# Mutating a minibinder against an FHA domain protein from Microbacteriaceae

Target sequence: MLDDGRSFALSATSVVIGRNPTGEPGEQRLAIADSTRTLSKTHARLIVQADEWRLTDLHSTNGVVVVADDGAETLLDPGESVIGAGRFVLGEVGMHVEVGTDS

Starting binder: PPPAFFNALSPGGNPVYLVAYPYTPSLPTYLRIRRRNRRTLARKARRRRGDDAEEARDDRAQVEALDRRLAALQ

Predicted starting complex, target first:
Amino acid sequence: MLDDGRSFALSATSVVIGRNPTGEPGEQRLAIADSTRTLSKTHARLIVQADEWRLTDLHSTNGVVVVADDGAETLLDPGESVIGAGRFVLGEVGMHVEVGTDS
Amino acid sequence: PPPAFFNALSPGGNPVYLVAYPYTPSLPTYLRIRRRNRRTLARKARRRRGDDAEEARDDRAQVEALDRRLAALQ
């Protein structure tokens, strides 16, 4: 995994994330190179709304973890969706959504 | 800073990014993932057809990768 984070521009409100994801028409397929090999091909779906997101575990092998502001970790059940605004983790790849202000 | 006002991805039309970085779950969470992995792999194995053998190996490699990294922390 890269030592410095990577940023990926979102181009749709519904995004499927994985090592080699497939998705529905109109969804962005966001492939993330993962040298740790802990990502599933199609790992999770992220729906971005206003100032929050809905995250769904698409029956990934290593699961989806949501991280609270205080660091508490919650492992989703397979197929579970949660609404949040903070960090989440697919395998060993941590993530968050960021709104740009200085492009 | 919070997003500005309403559009398809963010209020105000600002670009939205997914930022990704390395992260290792805590030991308690890792143990929950390992327990879940066994159930997930067993379910997938029961539903496999011939071409799915390579996918099963890939799934096992994902589990082993996580195990190896977390074991290195102990």
């Amino acid at each position: 995994m890269l030592d410095d984070g990577r940023s990926f521009a979102l181009s749709a409100t519904s995004v499927v994330i994985g090592r080699n994801p497939t998705g529905e028409p109109g969804e962005q397929r966001l492939a993330i190179a993962d040298s740790t090999r802990t990502l599933s091909k199609t790992h999770a779906r992220l729906i971005v709304q206003a100032d929050e997101w809905r995250l769904t575990d698409l029956h990934s092998t290593n699961g989806v973890v949501v991280v609270a502001d205080d660091g508490a970790e919650t492992l989703l059940d397979p197929g579970e969706s949660v609404i949040g605004a903070g960090r989440f983790v697919l395998g060993e790849v941590g993530m968050h959504v960021e709104v740009g202000t200085d492009s | 800073p919070p997003p500005a006002f309403f559009n398809a991805l963010s209020p105000g039309g600002n670009p939205v990014y997914l930022v990704a970085y390395p992260y290792t779950p805590s030991l308690p969470t890792y143990l929950r993932i390992r327990r879940r992995n066994r159930r997930t792999l067993a379910r997938k194995a029961r539903r496999r057809r011939g071409d799915d053998a390579e996918e099963a190996r890939d799934d096992r490699a994902q589990v082993e990768a996580l195990d190896r990294r977390l074991a290195a922390l102990q």

All structures and binding outcomes below were predicted from computed models of the interface, not measured.

## Y21->F

Binder Y21, in the strand, packed against target G94 and M95 and made a backbone hydrogen bond with G94. Y21->F was predicted to leave the interaction undisturbed, so the starting design remained the template, the best design so far. F21 kept these contacts and added target R87, suggesting that the hydroxyl was dispensable.

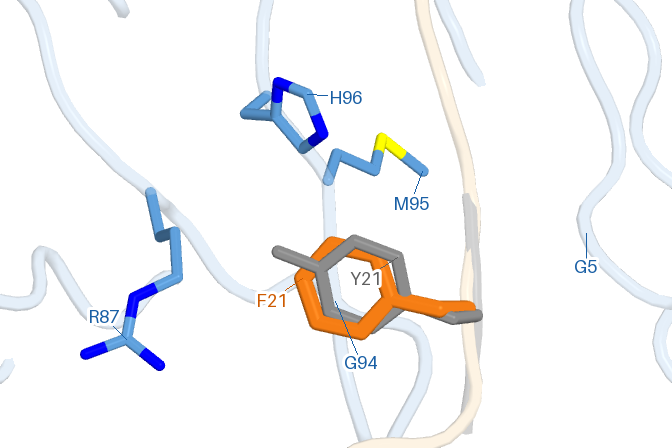
Y21->F near target R87, G94 and M95, with the old side chain gray, the new one orange and target residues blue. Dashes in these pictures mark polar contacts in a single prediction; the text goes by what most predictions agree on, which may be fewer bonds.

## V16->L

Binder V16, in the loop before the strand, touched target L10 and bonded to its backbone. Applied to the template, V16->L was computed to be binding-neutral. Leucine also reached target V97 and V99, but the extra nonpolar contact brought no evident benefit.

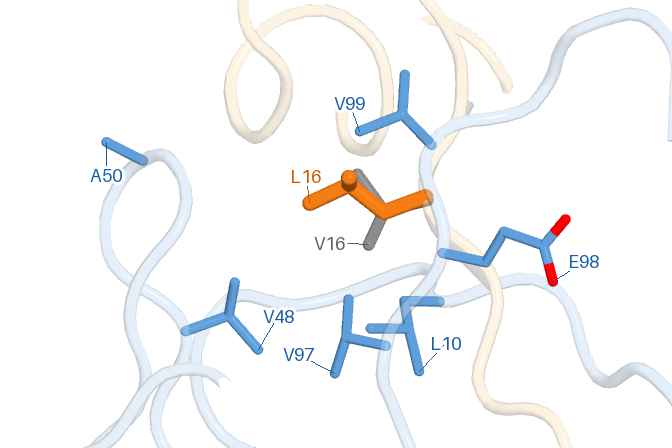
V16->L beside target L10, V97 and V99.

## V16->S + K44->R

Binder V16 rested on target L10, while K44, in helix 2, only grazed target H59 and T61. The double mutant was expected to bind more avidly than the template, and replaced it. S16 gave up the packing but kept the backbone bond. R44 hydrogen-bonded to target T61 and the H59 backbone. Arginine's reach and multiple donors offer a plausible explanation, although neither mutation was tested alone.

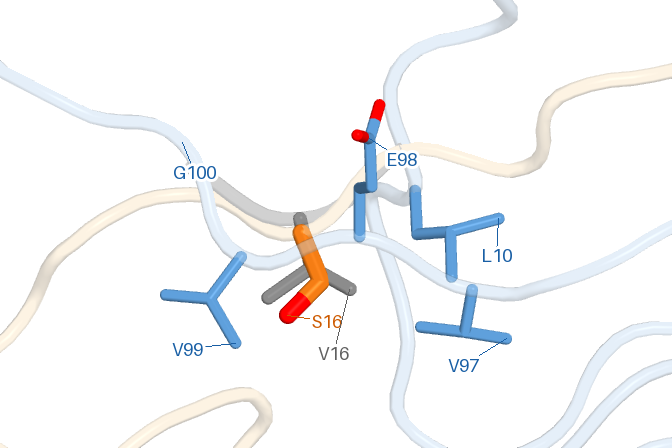
V16->S near target L10 and V99.

## V19->T + N37->Q

Binder V19 lay against target H96, paired with its backbone; N37, in helix 2, touched target T61 and hydrogen-bonded to N62. Together the mutations were predicted to undermine the interaction, and were dropped. T19 gained hydrogen bonds to target S7 and E98, while Q37 kept N62 but lost T61. The longer amide may have fitted that loop poorly, but the effects could not be separated.

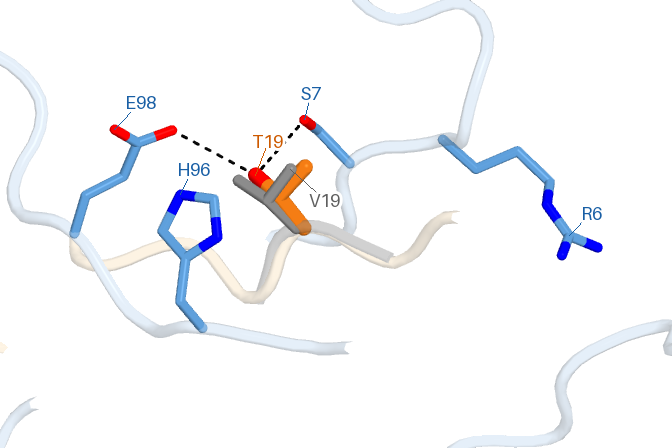
V19->T among target S7, H96 and E98.

## L18->F

From the strand, binder L18 nestled among target I17, L30, F88 and M95. L18->F proved binding-neutral in the model and was not kept. The ring exchanged F88 and M95 for target F8, L10, V15, L46 and V97, so this hydrophobic patch apparently accepted more than one shape.

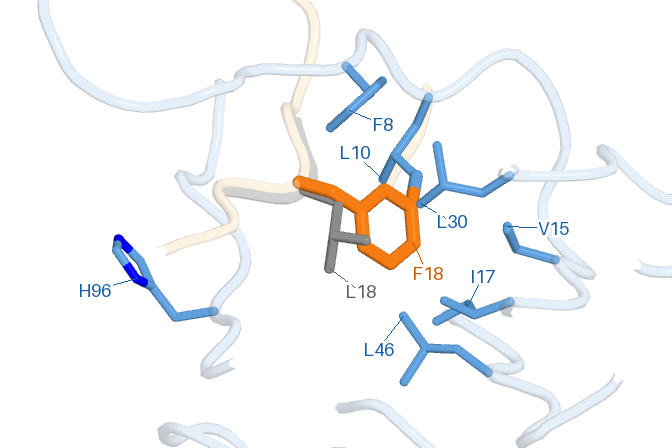
L18->F amid target F8, L10, I17, L30 and L46.

## Y17->H

Binder Y17 covered target F8 and A9 and paired with the E98 backbone. The Y17->H mutant was expected to bind just as the template did. Histidine preserved those contacts and touched target S7, so a smaller ring seemed sufficient.

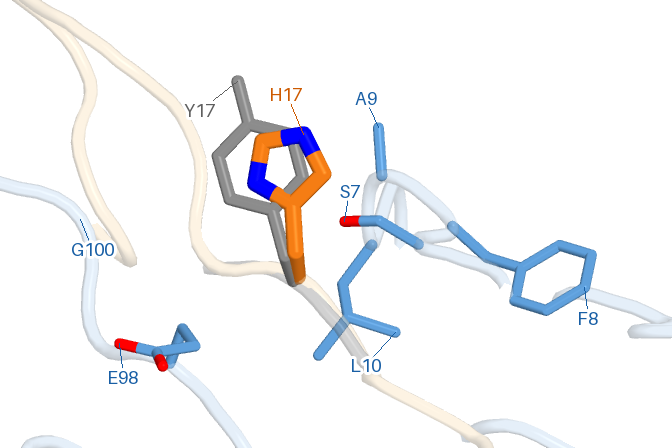
Y17->H alongside target S7, F8, A9 and E98.

## R36->F

Binder R36, in helix 2, formed a salt bridge with target D57, hydrogen-bonded to S60 and the L76 backbone, and leaned on L75 and P78. R36->F was predicted to reinforce the interaction, and this mutant became the template. Phenylalanine forfeited the polar bonds but lay across target T61, N62, G63, L75 and P78. Burying this surface probably paid better than polar bonds that had to compete with water.

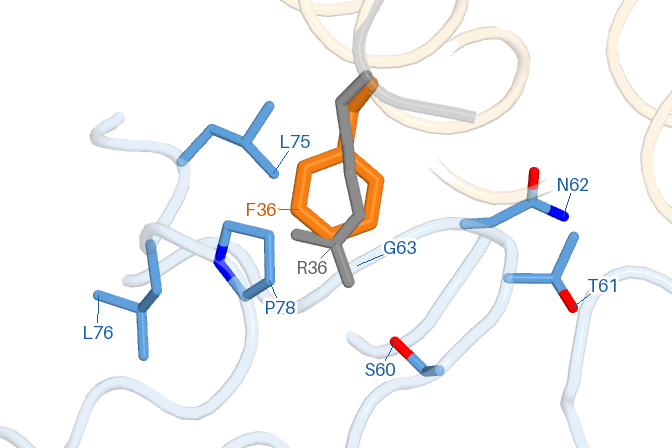
R36->F against target T61, N62, G63, L75 and P78.

## Y23->V + F36->L

Binder Y23 hydrogen-bonded to target E73 and touched V89 and G94; F36 spanned the target's T61 loop, L75 and P78. The pair was computed to be binding-neutral, so the template stood. V23 lost E73 but packed against target E92 and V93, and L36 retained only L75 and P78. Nonpolar cover of those residues may have been enough, unless the mutations offset each other.

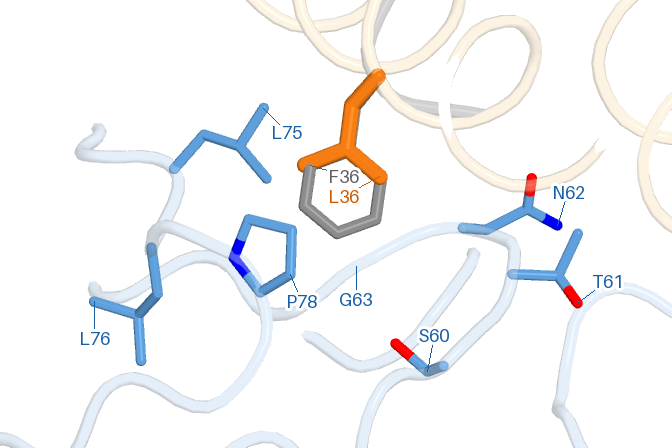
F36->L near target T61, L75 and P78.

## V19->P

Binder V19 met target H96 through both side chain and backbone. The V19->P mutant was expected to match the template in avidity. Proline, lacking an amide hydrogen, lost the backbone bond but packed against target H96 and E98. The remaining strand pairing presumably held the register.

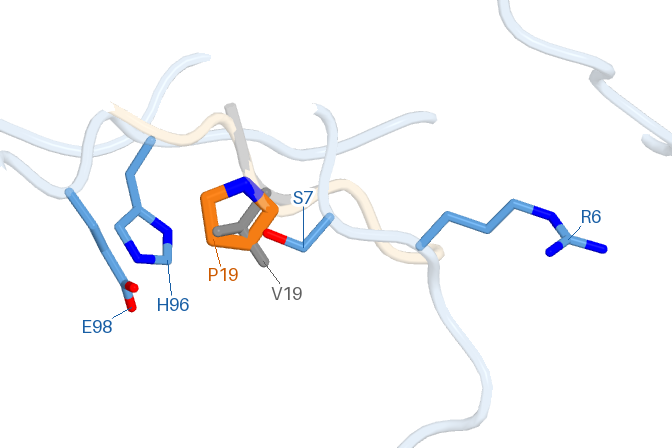
V19->P beside target H96 and E98.

## S10->E

Binder S10, in a loop, scarcely brushed target G100. With S10->E, the modelled interaction was undisturbed. Glutamate found no lasting partner, and its charge probably stayed in solvent.

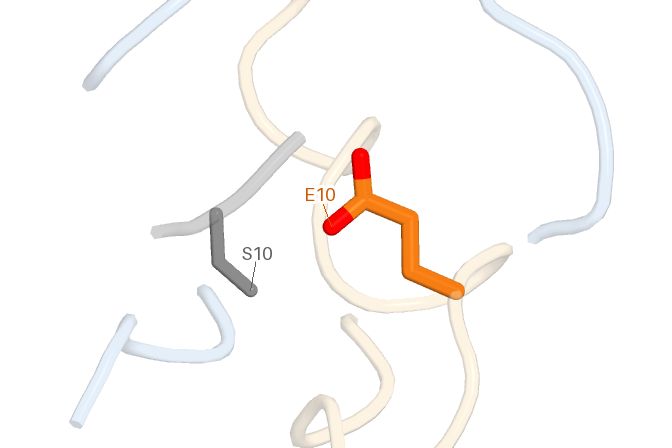
S10->E, with the old binder laid onto the new pose and no target residue near enough to draw.

## V19->Q

The template still had V19 against target H96. V19->Q was predicted to be binding-neutral. Glutamine hydrogen-bonded to target S7 and E98, as threonine had, without benefit. This tolerance of a polar side chain cast suspicion on N37->Q in the earlier pair, without proving it responsible.

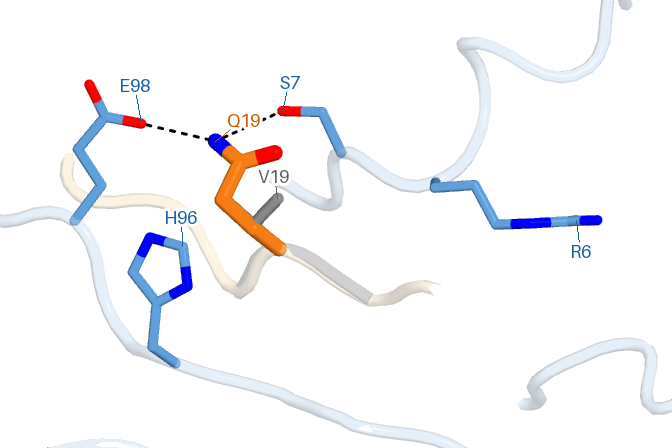
V19->Q among target S7, H96 and E98.

## D59->L

Binder D59, in helix 3, hydrogen-bonded to target T61. The D59->L mutant was expected to bind far less avidly than the template and was discarded. Leucine touched T61 but could not accept a hydrogen bond. Binder R44 also lost its bond to T61, and binder Q62 lost backbone-mediated bonds with target S40 and N62. The aspartate therefore seemed to organize a wider polar network.

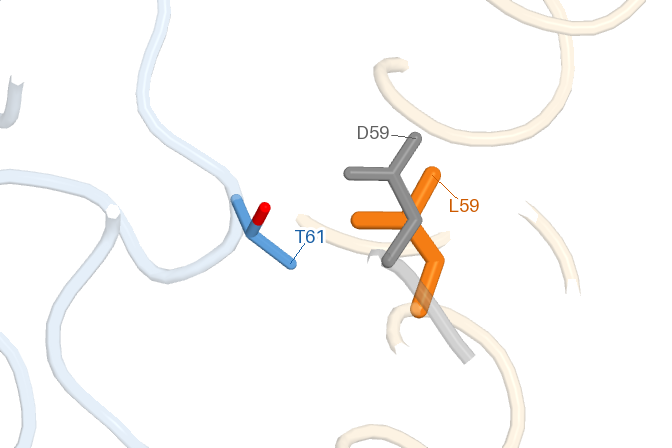
D59->L next to target T61.

## L18->N

Binder L18 occupied the hydrophobic patch around target I17, L30, F88 and M95. L18->N left the predicted interaction undisturbed, and was not adopted. Asparagine kept the backbone bond to target F8 and touched L10, L30 and M95. Since smaller polar and larger aromatic residues both served, backbone pairing may have mattered more here than side-chain identity.

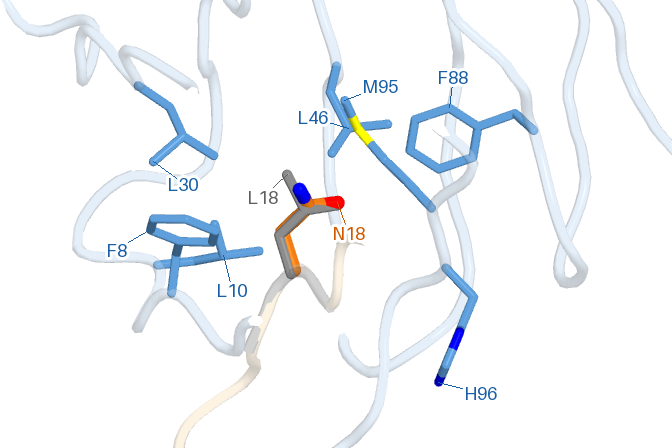
L18->N near target F8, L10, L30 and M95.

## P2->K + N37->D

Binder P2 had no steady target contact, whereas N37 touched target T61 and hydrogen-bonded to N62. Applied to the template, the pair was predicted to disfavor binding severely, and was rejected. No reliable bound arrangement emerged, so new contacts could not be assigned. Replacing an amide with a charged group unable to donate hydrogen bonds was the likelier cause, but P2->K could not be excluded.

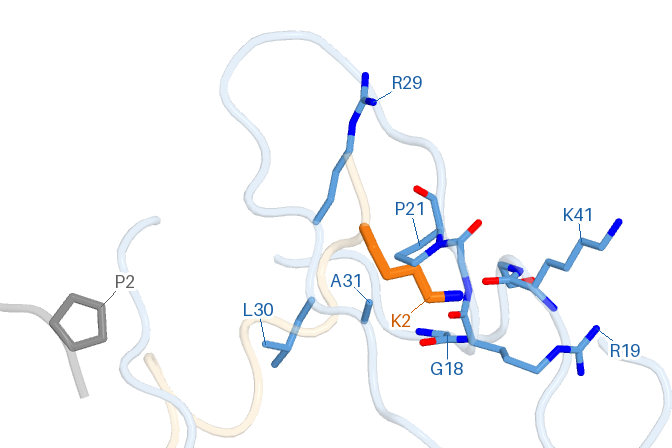
P2->K, with the mutant laid onto the earlier pose, near target R19, N20, P21 and K41.

## R69->G

Binder R69, in helix 3, packed against target E92 and formed a salt bridge with it. The R69->G mutant was expected to bind more avidly and became the template. Glycine made only glancing contact with E92, so the contacts did not explain the gain. Possibly, confining a long, flexible side chain had cost more than the salt bridge returned.

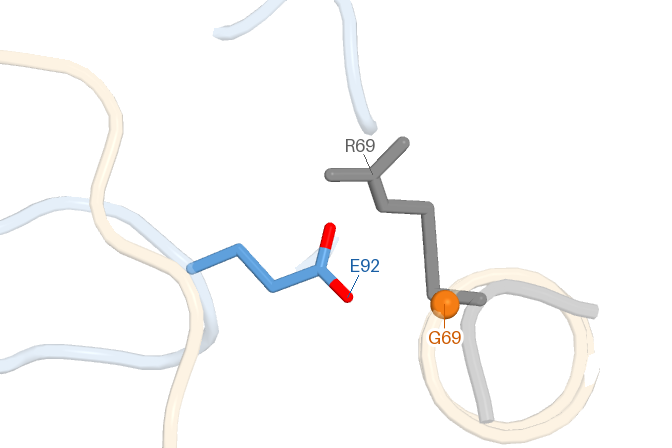
R69->G near target E92.

## Y30->R

Binder Y30, in helix 2, rested against target E92 and hydrogen-bonded to it. Y30->R was predicted to undermine the interaction, so tyrosine stayed. Arginine made a salt bridge with E92 but lost the packing, and binder Y23 no longer packed against target E73. A rigid ring apparently suited this spot better than a complementary charge.

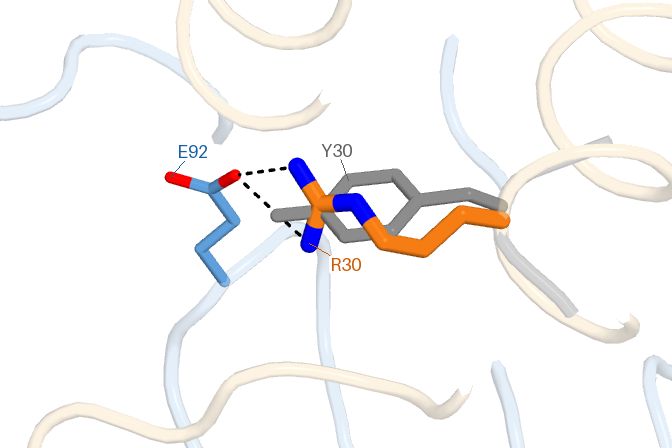
Y30->R facing target E92.

## V19->A + I33->V

Binder V19 touched target H96 and E98, and I33, in helix 2, touched target N62 and L75. Shortening both was computed to be binding-neutral, and the template was retained. A19 lost E98 but kept H96, while V33 kept both partners, suggesting that the removed carbons contributed little.

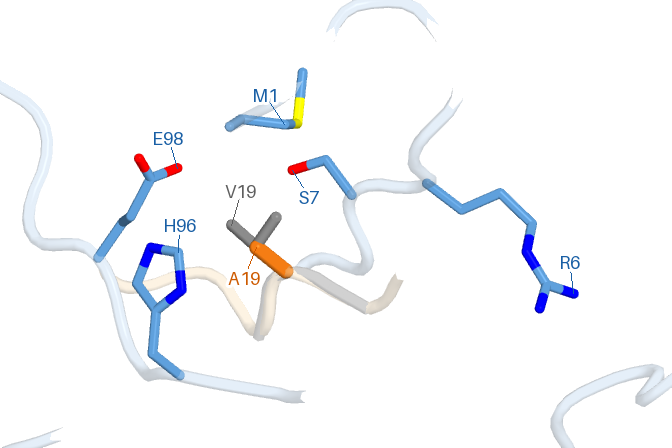
V19->A beside target H96 and E98.

## P22->S

Binder P22, at the end of the strand, lay against target D4. The P22->S mutant was expected to bind just as the template did, and was not kept. Serine left D4 and only skimmed target E92, so the proline contact was probably peripheral.

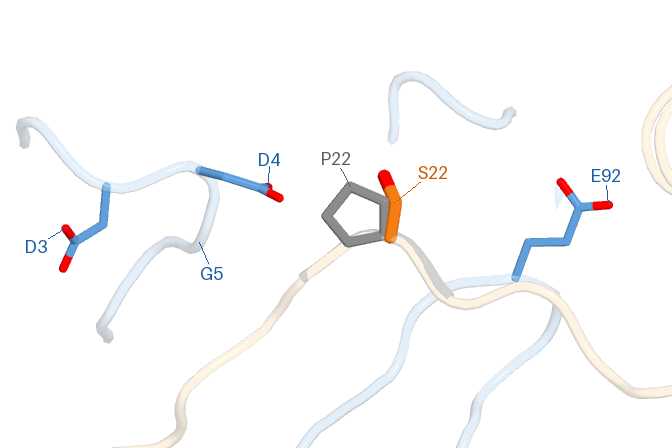
P22->S near target D4 and E92.

## The resulting design

The best design carried V16->S + R36->F + K44->R + R69->G. It had a confidently modelled interface and was predicted to bind far better than the starting design.

Final binder: PPPAFFNALSPGGNPSYLVAYPYTPSLPTYLRIRRFNRRTLARRARRRRGDDAEEARDDRAQVEALDRGLAALQ

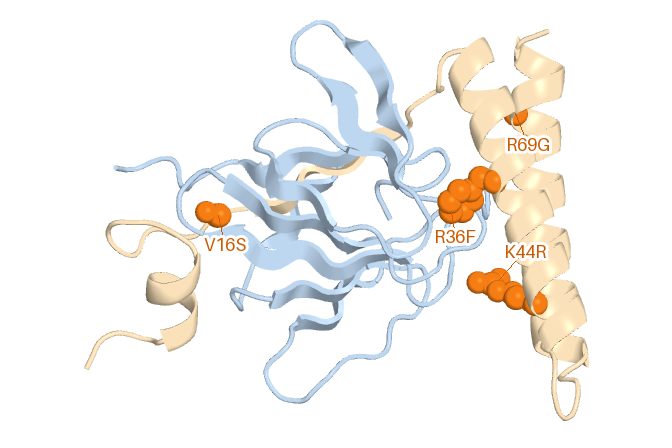
The final complex, with the target pale blue, the binder pale orange and side chains that differ from the start as orange spheres.

## What the target wants

The predictions favor a binder strand, positions 17 to 21, whose backbone pairs with target R6 and F8 on one side and G94, H96 and E98 on the other. Its side chains were permissive, and extra contacts there brought no gain.

The helices were more selective. The models favor a nonpolar residue at binder 36 over target L75 and P78, and tyrosine at 30 against target E92. Around target T61 and N62 they favor a polar network: aspartate at binder 59, supported by Q62, probably N37 and possibly R44, though the last two were never changed in isolation.

The predictions argue against replacing D59 with a hydrophobic residue and, less certainly, against lengthening or charging N37. They also discourage choosing arginine merely for a salt bridge: at binder positions 30, 36 and 69, an uncharged residue was predicted to bind better.